A binder for this gammaproteobacterial peptidyl-prolyl cis-trans isomerase faced a mixed surface, where nonpolar side chains lay among acidic residues and exposed backbone. The chemical problem was to cover the greasy parts without stripping water from polar groups and leaving them unpartnered. All structures and binding effects here were computed rather than measured, and may be mistaken.

Target sequence: MHIEKDIVVSIHYRLNDDQGNEIENSFGNEPMVYLHGHNNMIPGLEKELEGKQPGDQFKVSVSPEDGYGPYVDGLKQQIPSEGFEGLDPKIGMEFTADTENGPIQVRVLEITEEFVTVDGNHPFAGKTLHFDVDITEIRDATPTELDHGHIHAGGGCCGSEEPEEEEEEAVVEEAPAKEDKPEEGTCCGGCH

Starting binder: SPSSFEDFMNSLFKELYKLYKKLKKEIGDNEEARRILRKIFVKIMLDLLQAMRRHHGRRRIFQ

Predicted structure:
């Protein structure tokens, strides 16, 4: 069995930046699991995984074009400081805001009396990503996973970056780690 | 280089910022009017930011 469309793939990986700093490492945790061929994995990594088998290992450098895209200066914007009322923003802090098109996570770059400058870019935008990948397991997707276009590991009905259904304008919420909840051990609360 | 969509959005943010500053100056120290102005502009700016982010990115589970 080889990795192709509609295969569920489990991998371990190490991710470094251009300076050799380790950004992420899955070893020592649960493997990363995804459904192949449904745009659930960044293009540069998914194309290298195509045709591989369990036990295969590889290294790949993923350009921004095949990863998380270029850094976009227009995603750095000044937001009136009143949008952060009661949140006590600090440089480097991350917040989740509800929008008409779902939630967005922003990072604080600068704070003045009138404005907070935020960065809406993905943390990996504009970066070349250096992966060391170990393929641990593959399986066929279930009919439900194929129908939904993603895996169902422990009742995952929420996409991390899917829009929320509610339109609570200008609600800015501190997000010090990830979403407003732990992983989907049961089901994300606020599933759309 | 920026796309025509990106150029449009950057121009829109700049015009919104100029309008915000102008309206803030014109309403002066009216606290209620300033609160409403800020609420509206925060909402609009965040909605535009998300629209630009969605234009440049697709959902991906690898972090």
């Amino acid at each position: 069995m080889h990795i192709e469309k509609d295969i569920v793939v489990s991998i371990h990986y190490r991710l470094n930046d251009d300076q050799g700093n380790e950004i992420e490492n899955s070893f020592g945790n649960e493997p990363m699991v995804y459904l192949h061929g449904h745009n659930n994995m960044i293009p540069g990594l998914e194309k290298e995984l195509e045709g591989k088998q369990p036990g295969d290992q590889f290294k790949v450098s993923v350009s921004p074009e095949d990863g998380y895209g270029p850094y976009v200066d227009g995603l750095k914007q000044q937001i009136p400081s009143e949008g952060f009322e009661g949140l006590d923003p600090k440089i480097g802090m991350e917040f989740t805001a509800d929008t008409e098109n779902g939630p967005i996570q922003v990072r604080v770059l600068e704070i003045t009396e009138e404005f907070v400058t935020v960065d809406g870019n993905h943390p990996f935008a504009g970066k070349t990503l250096h992966f060391d990948v170990d393929i641990t397991e593959i399986r066929d997707a279930t009919p439900t996973e194929l129908d939904h276009g993603h895996i169902h590991a422990g009742g995952g009905c929420c996409g991390s970056e899917e829009p929320e259904e509610e339109e609570e304008e200008a609600v800015v919420e501190e997000a010090p780690a990830k979403e407003d909840k732990p992983e989907e051990g049961t089901c994300c609360g606020g599933c759309h | 280089s920026p796309s025509s969509f990106e150029d449009f959005m950057n121009s829109l943010f700049k015009e919104l910022y100029k309008l915000y500053k102008k309206l803030k100056k014109e309403i002066g120290d009216n606290e209620e009017a300033r609160r409403i102005l800020r609420k509206i502009f925060v909402k609009i700016m965040l909605d535009l930011l998300q629209a630009m982010r969605r234009h440049h990115g697709r959902r991906r589970i690898f972090q």

The 63-residue minibinder, with two helices and a terminal loop, served as the first lead. Edits always refer to the binder.

## Step 1: E6V+Y20F

E6V+Y20F was predicted to diminish binding. In helix 1, E6 had rested against target V72, and Y20 against target P80 and F115. Both edits removed polar groups, but the variant could not be placed reliably, so the cause remained unclear. The start stayed the current lead.

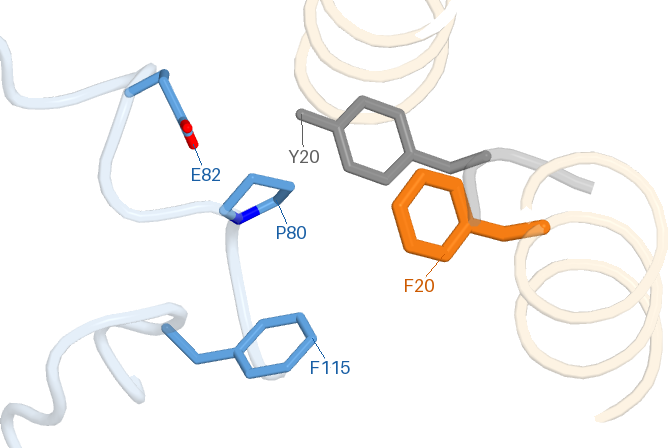
Y20F near target P80, E82 and F115, with the old side chain gray, the new one orange and target residues blue. Here and below, any dashes link polar atoms that lie close in one sampled model; the text goes by what most predictions agree on, which may be fewer bonds.

## Step 2: D47T+Q63V

D47T+Q63V left predicted binding about the same. In helix 2, T47 removed a negative charge beside target E100 but gave up a hydrogen bond to its backbone. The terminal V63 reached target Y13 and F131, while the binder shifted and its Y17 left target Q78. Gains and losses may have cancelled, and neither edit was kept.

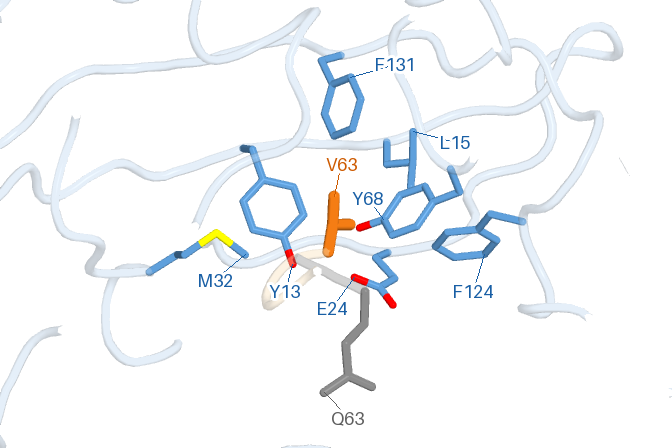
Q63V with target Y13, Y68 and F131.

## Step 3: L49M+A51I

L49M+A51I was predicted to boost binding greatly. In helix 2, L49 had touched target L75 and I104, whereas M49 lay against target L75 and Q77. I51 reached target N101, where alanine had lacked a steady contact. Binder Y17 also traded its hydrogen bond with target Q78 for bonds to target Q77 and the Q78 backbone. Flexible methionine and bulkier isoleucine plausibly fitted the surface more closely, though their contributions were not separated. This became the current lead.

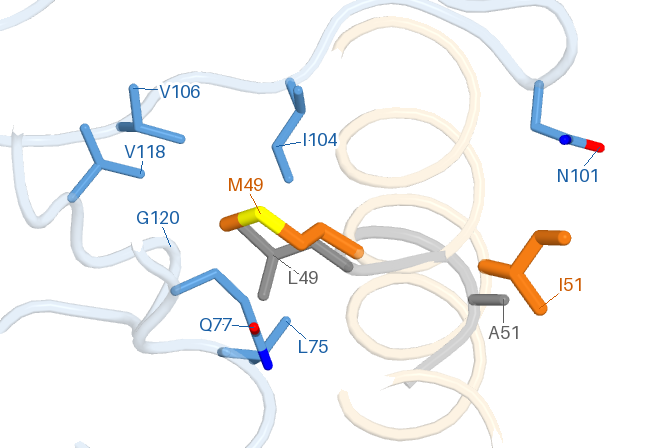
L49M+A51I among target L75, Q77, N101 and I104.

## Step 4: F13W+K24R

With F13W+K24R, the design was predicted to bind worse. In helix 1, F13 had covered target G74 and Q77, but tryptophan kept only the latter contact. R24 gained a salt bridge to target E82, while binder D47 came near the like charge of target E100. The larger ring may have fitted less well. Both edits were dropped.

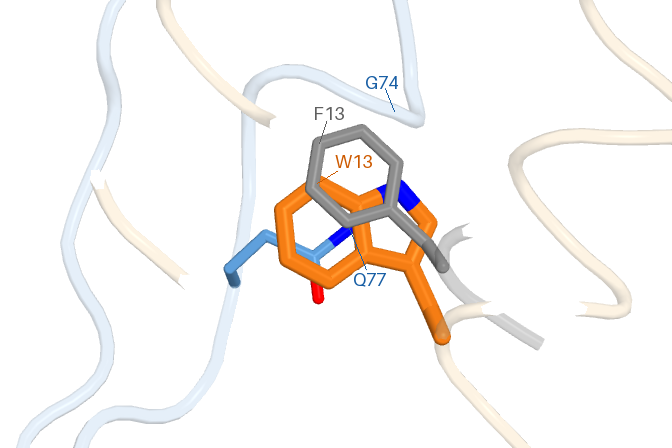
F13W beside target G74 and Q77.

## Step 5: Y20F+V42W

Y20F+V42W was predicted to diminish binding and was discarded. F20 preserved the contact with target P80, and W42 in helix 2 extended beyond target I79 to G83 and F84. However, binder Y17 lost its hydrogen bonds to target Q77 and Q78, suggesting that added bulk disturbed a neighboring polar fit.

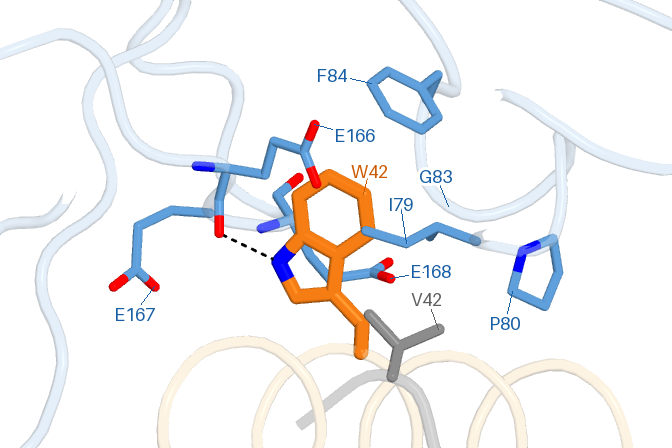
V42W with target I79, P80, G83 and F84.

## Step 6: E6S+F13R+F62H

The E6S+F13R+F62H variant was predicted to bind far worse and was rejected. E6 had only grazed the target, but F13 had covered target G74 and Q77, and loop residue F62 had nestled among target Y13, M32, M41, L45 and F131. Replacing both phenylalanines with polar residues probably cost nonpolar packing, although no dependable structure emerged to confirm this.

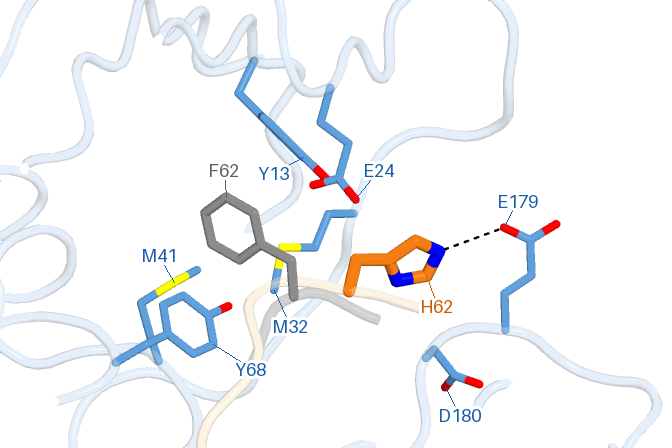
F62H near target Y13, M32, M41 and Y68.

## Step 7: R38H+Q63Y

R38H+Q63Y made no clear difference to predicted binding. In helix 2, histidine lay against target P80 and E82 as arginine had. Y63 added a hydrogen bond to target Y68 through its backbone, which needed no aromatic ring. The current lead stood.

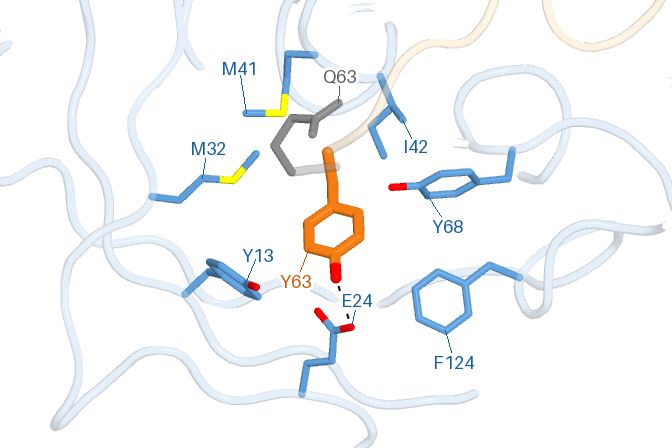
Q63Y near target E24, Y68 and F124, with the old binder laid onto the new pose.

## Step 8: N10V+R59K

N10V+R59K was predicted to diminish binding and was not retained. Position 10 in helix 1 only brushed target G74 before and after, and loop position 59 lost a faint contact with target P43. These contacts explained little, though the loss of binder Y17's hydrogen bond to target Q77 may have contributed.

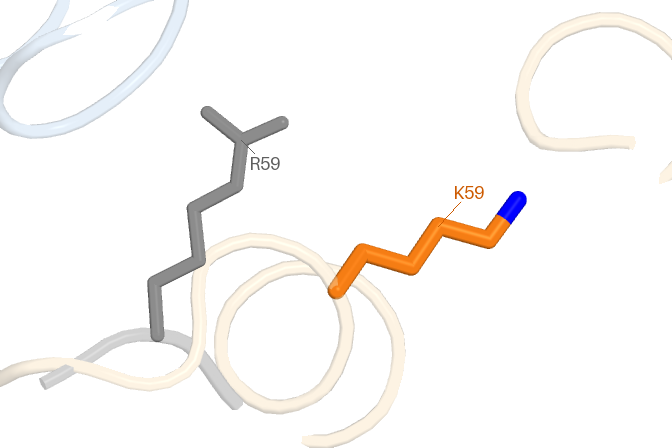
R59K, with the old binder laid onto the new pose and no target residue close enough to draw.

## Step 9: I51L+I61V

After I51L+I61V, predicted binding was essentially unchanged. Leucine met target N101 just as isoleucine had. In the loop, V61 settled against target M32, N40 and M41, where I61 had made only glancing contacts, but binder D47 approached target E100, perhaps offsetting the gain through repulsion. Neither edit was carried forward.

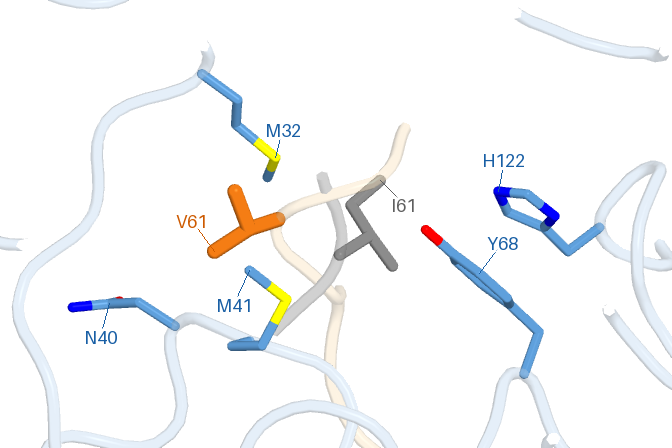
I61V beside target M32, N40 and M41.

## Step 10: M52L+R58Y

With M52L+R58Y, the design was predicted to bind better and became the current lead. L52 in helix 2 preserved methionine's contacts with target V72, G74 and L75. In the loop, R58 had lacked a stable partner, whereas Y58 lay against target H122. This meeting of rings offered a plausible explanation, though leucine's fit could also have helped.

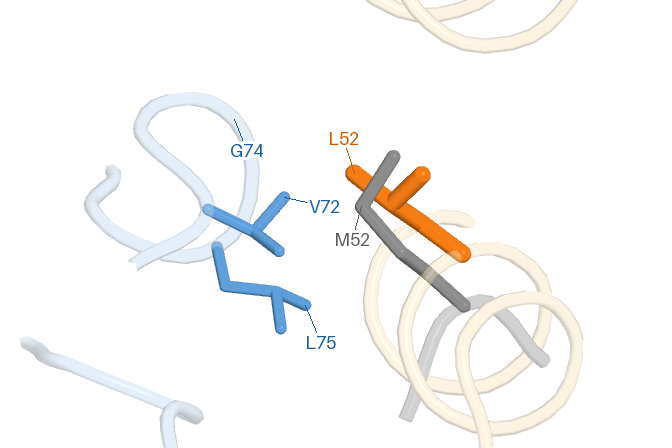
M52L against target V72, G74 and L75.

## Step 11: M49Q+R59F

M49Q+R59F was predicted to diminish binding sharply. M49 had sat among target L75, Q77 and V118, a largely nonpolar setting probably ill suited to an amide. R59 had hydrogen-bonded to target N39, which a phenylalanine side chain could not do. No reliable complex was obtained to test either explanation, and the pair was dropped.

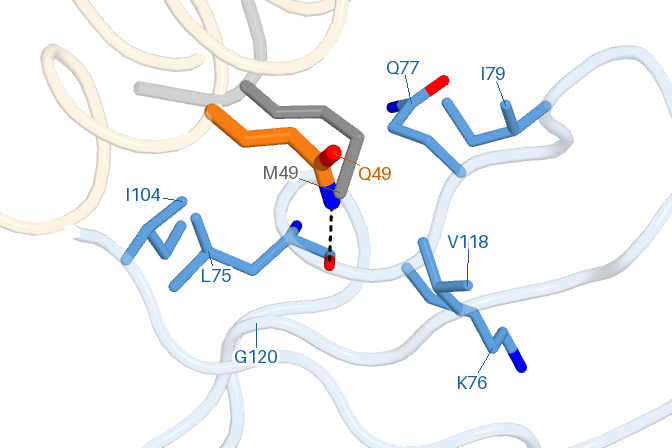
M49Q among target L75, Q77 and V118.

## Step 12: Y20M+D47E+I61Y

Y20M+D47E+I61Y was predicted to boost binding. I61 had touched target M41, whereas Y61 spread across target M32, Y34 and N40, hydrogen-bonded to the backbone of target V33 and used its own backbone to bond to target Y68. M20 lost contact with target P80, and E47 gave up hydrogen bonds to target N101 while bringing its charge near target E100. Tyrosine's broad ring and hydroxyl therefore seemed the likeliest source of the gain, though no variant isolated it. All three edits entered the current lead.

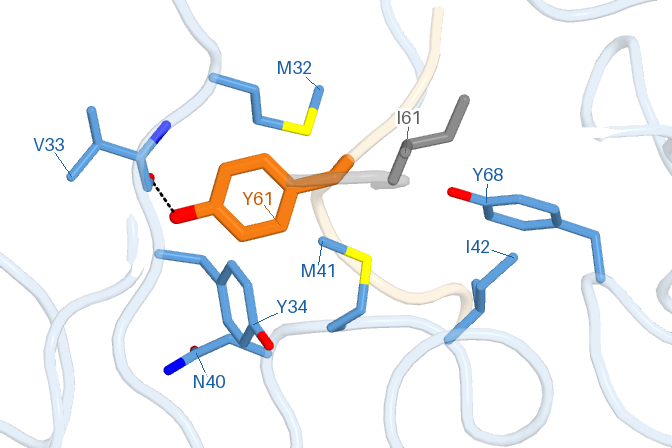
I61Y with target M32, V33, Y34, N40 and Y68.

## Step 13: E15M+E47D+Q50E

The E15M+E47D+Q50E variant was predicted to bind worse and was set aside. Position 15 in helix 1 made no lasting target contact either way, and D47 kept the hydrogen bond to the backbone of target E100. In helix 2, Q50 had bonded to the backbone of target N101 and P103. E50 lost those bonds, probably because a carboxylate cannot donate hydrogen bonds as an amide does.

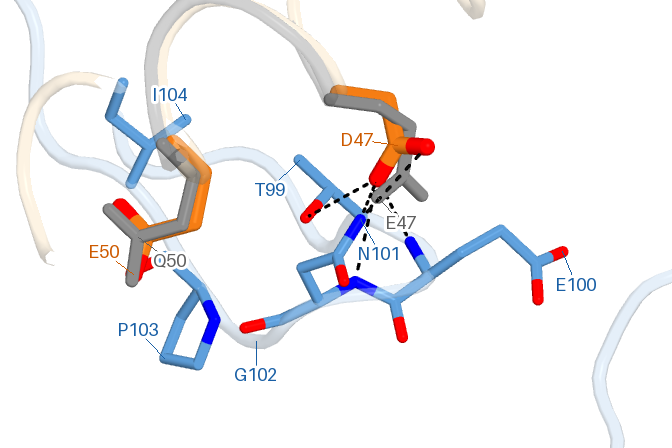
E47D+Q50E along target T99 to I104.

## Step 14: E47D+Q50E

E47D+Q50E was also predicted to diminish binding, so the loss did not require E15M. The binder shifted, E50 again lacked glutamine's backbone partners, and binder L46 and R53 lost their respective links to target A97 and G120. Because earlier leads had carried D47, Q50E was the stronger suspect, although it was never tested alone. The current lead was retained.

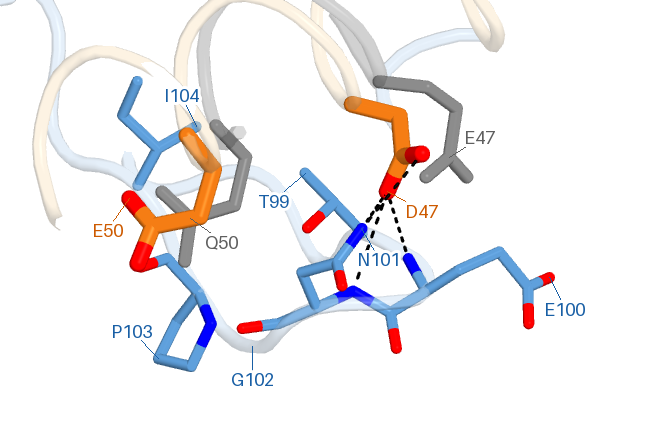
E47D+Q50E beside target E100, N101, P103 and I104.

## Step 15: F13G+R60N+F62L

With F13G+R60N+F62L, the design was predicted to bind far worse. G13 lost contact with target G74 and Q77, and binder Y17 lost its hydrogen bonds. L62 still touched target M32, M41 and F131 but no longer reached target Y13, I42, L45 or F124. Loop position 60 remained marginal. Removing both rings probably left nonpolar surface uncovered, and glycine may also have loosened helix 1. The edits were rejected.

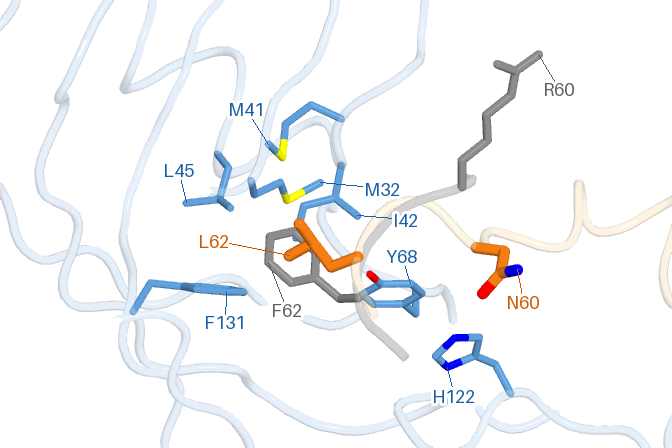
R60N+F62L near target M32, M41, H122 and F131.

## The design and its lessons

The best design was the lead from step 12, carrying Y20M+D47E+L49M+A51I+M52L+R58Y+I61Y. It was predicted to bind far better than the start.

Final binder: SPSSFEDFMNSLFKELYKLMKKLKKEIGDNEEARRILRKIFVKIMLELMQILRRHHGYRRYFQ

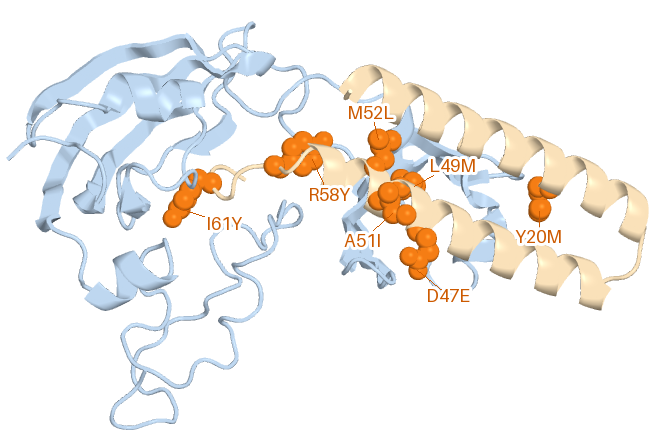
The final complex, with the target pale blue, the binder pale orange and side chains that differ from the start as orange spheres.

The predictions favored aromatic side chains in the binder's loop: F62 in the nonpolar cluster around target M41 and F131, Y61 across target M32 to Y34, and Y58 against target H122. On the helices, they favored F13 beside target G74 and Q77, nonpolar M49 and L52 around target L75, and a compact V42 against target I79. Hydrogen bonds from binder Y17 and Q50 to the target's backbone complemented this packing, while positions 38, 47, 51 and 63 appeared more tolerant.

Since edits always came in groups, each preference remained an inference. The predictions argued against replacing either F13 or F62, making position 49 polar, crowding position 42 or placing an acid at position 50. They favored added packing that left the existing hydrogen bonds of Y17 and Q50 intact.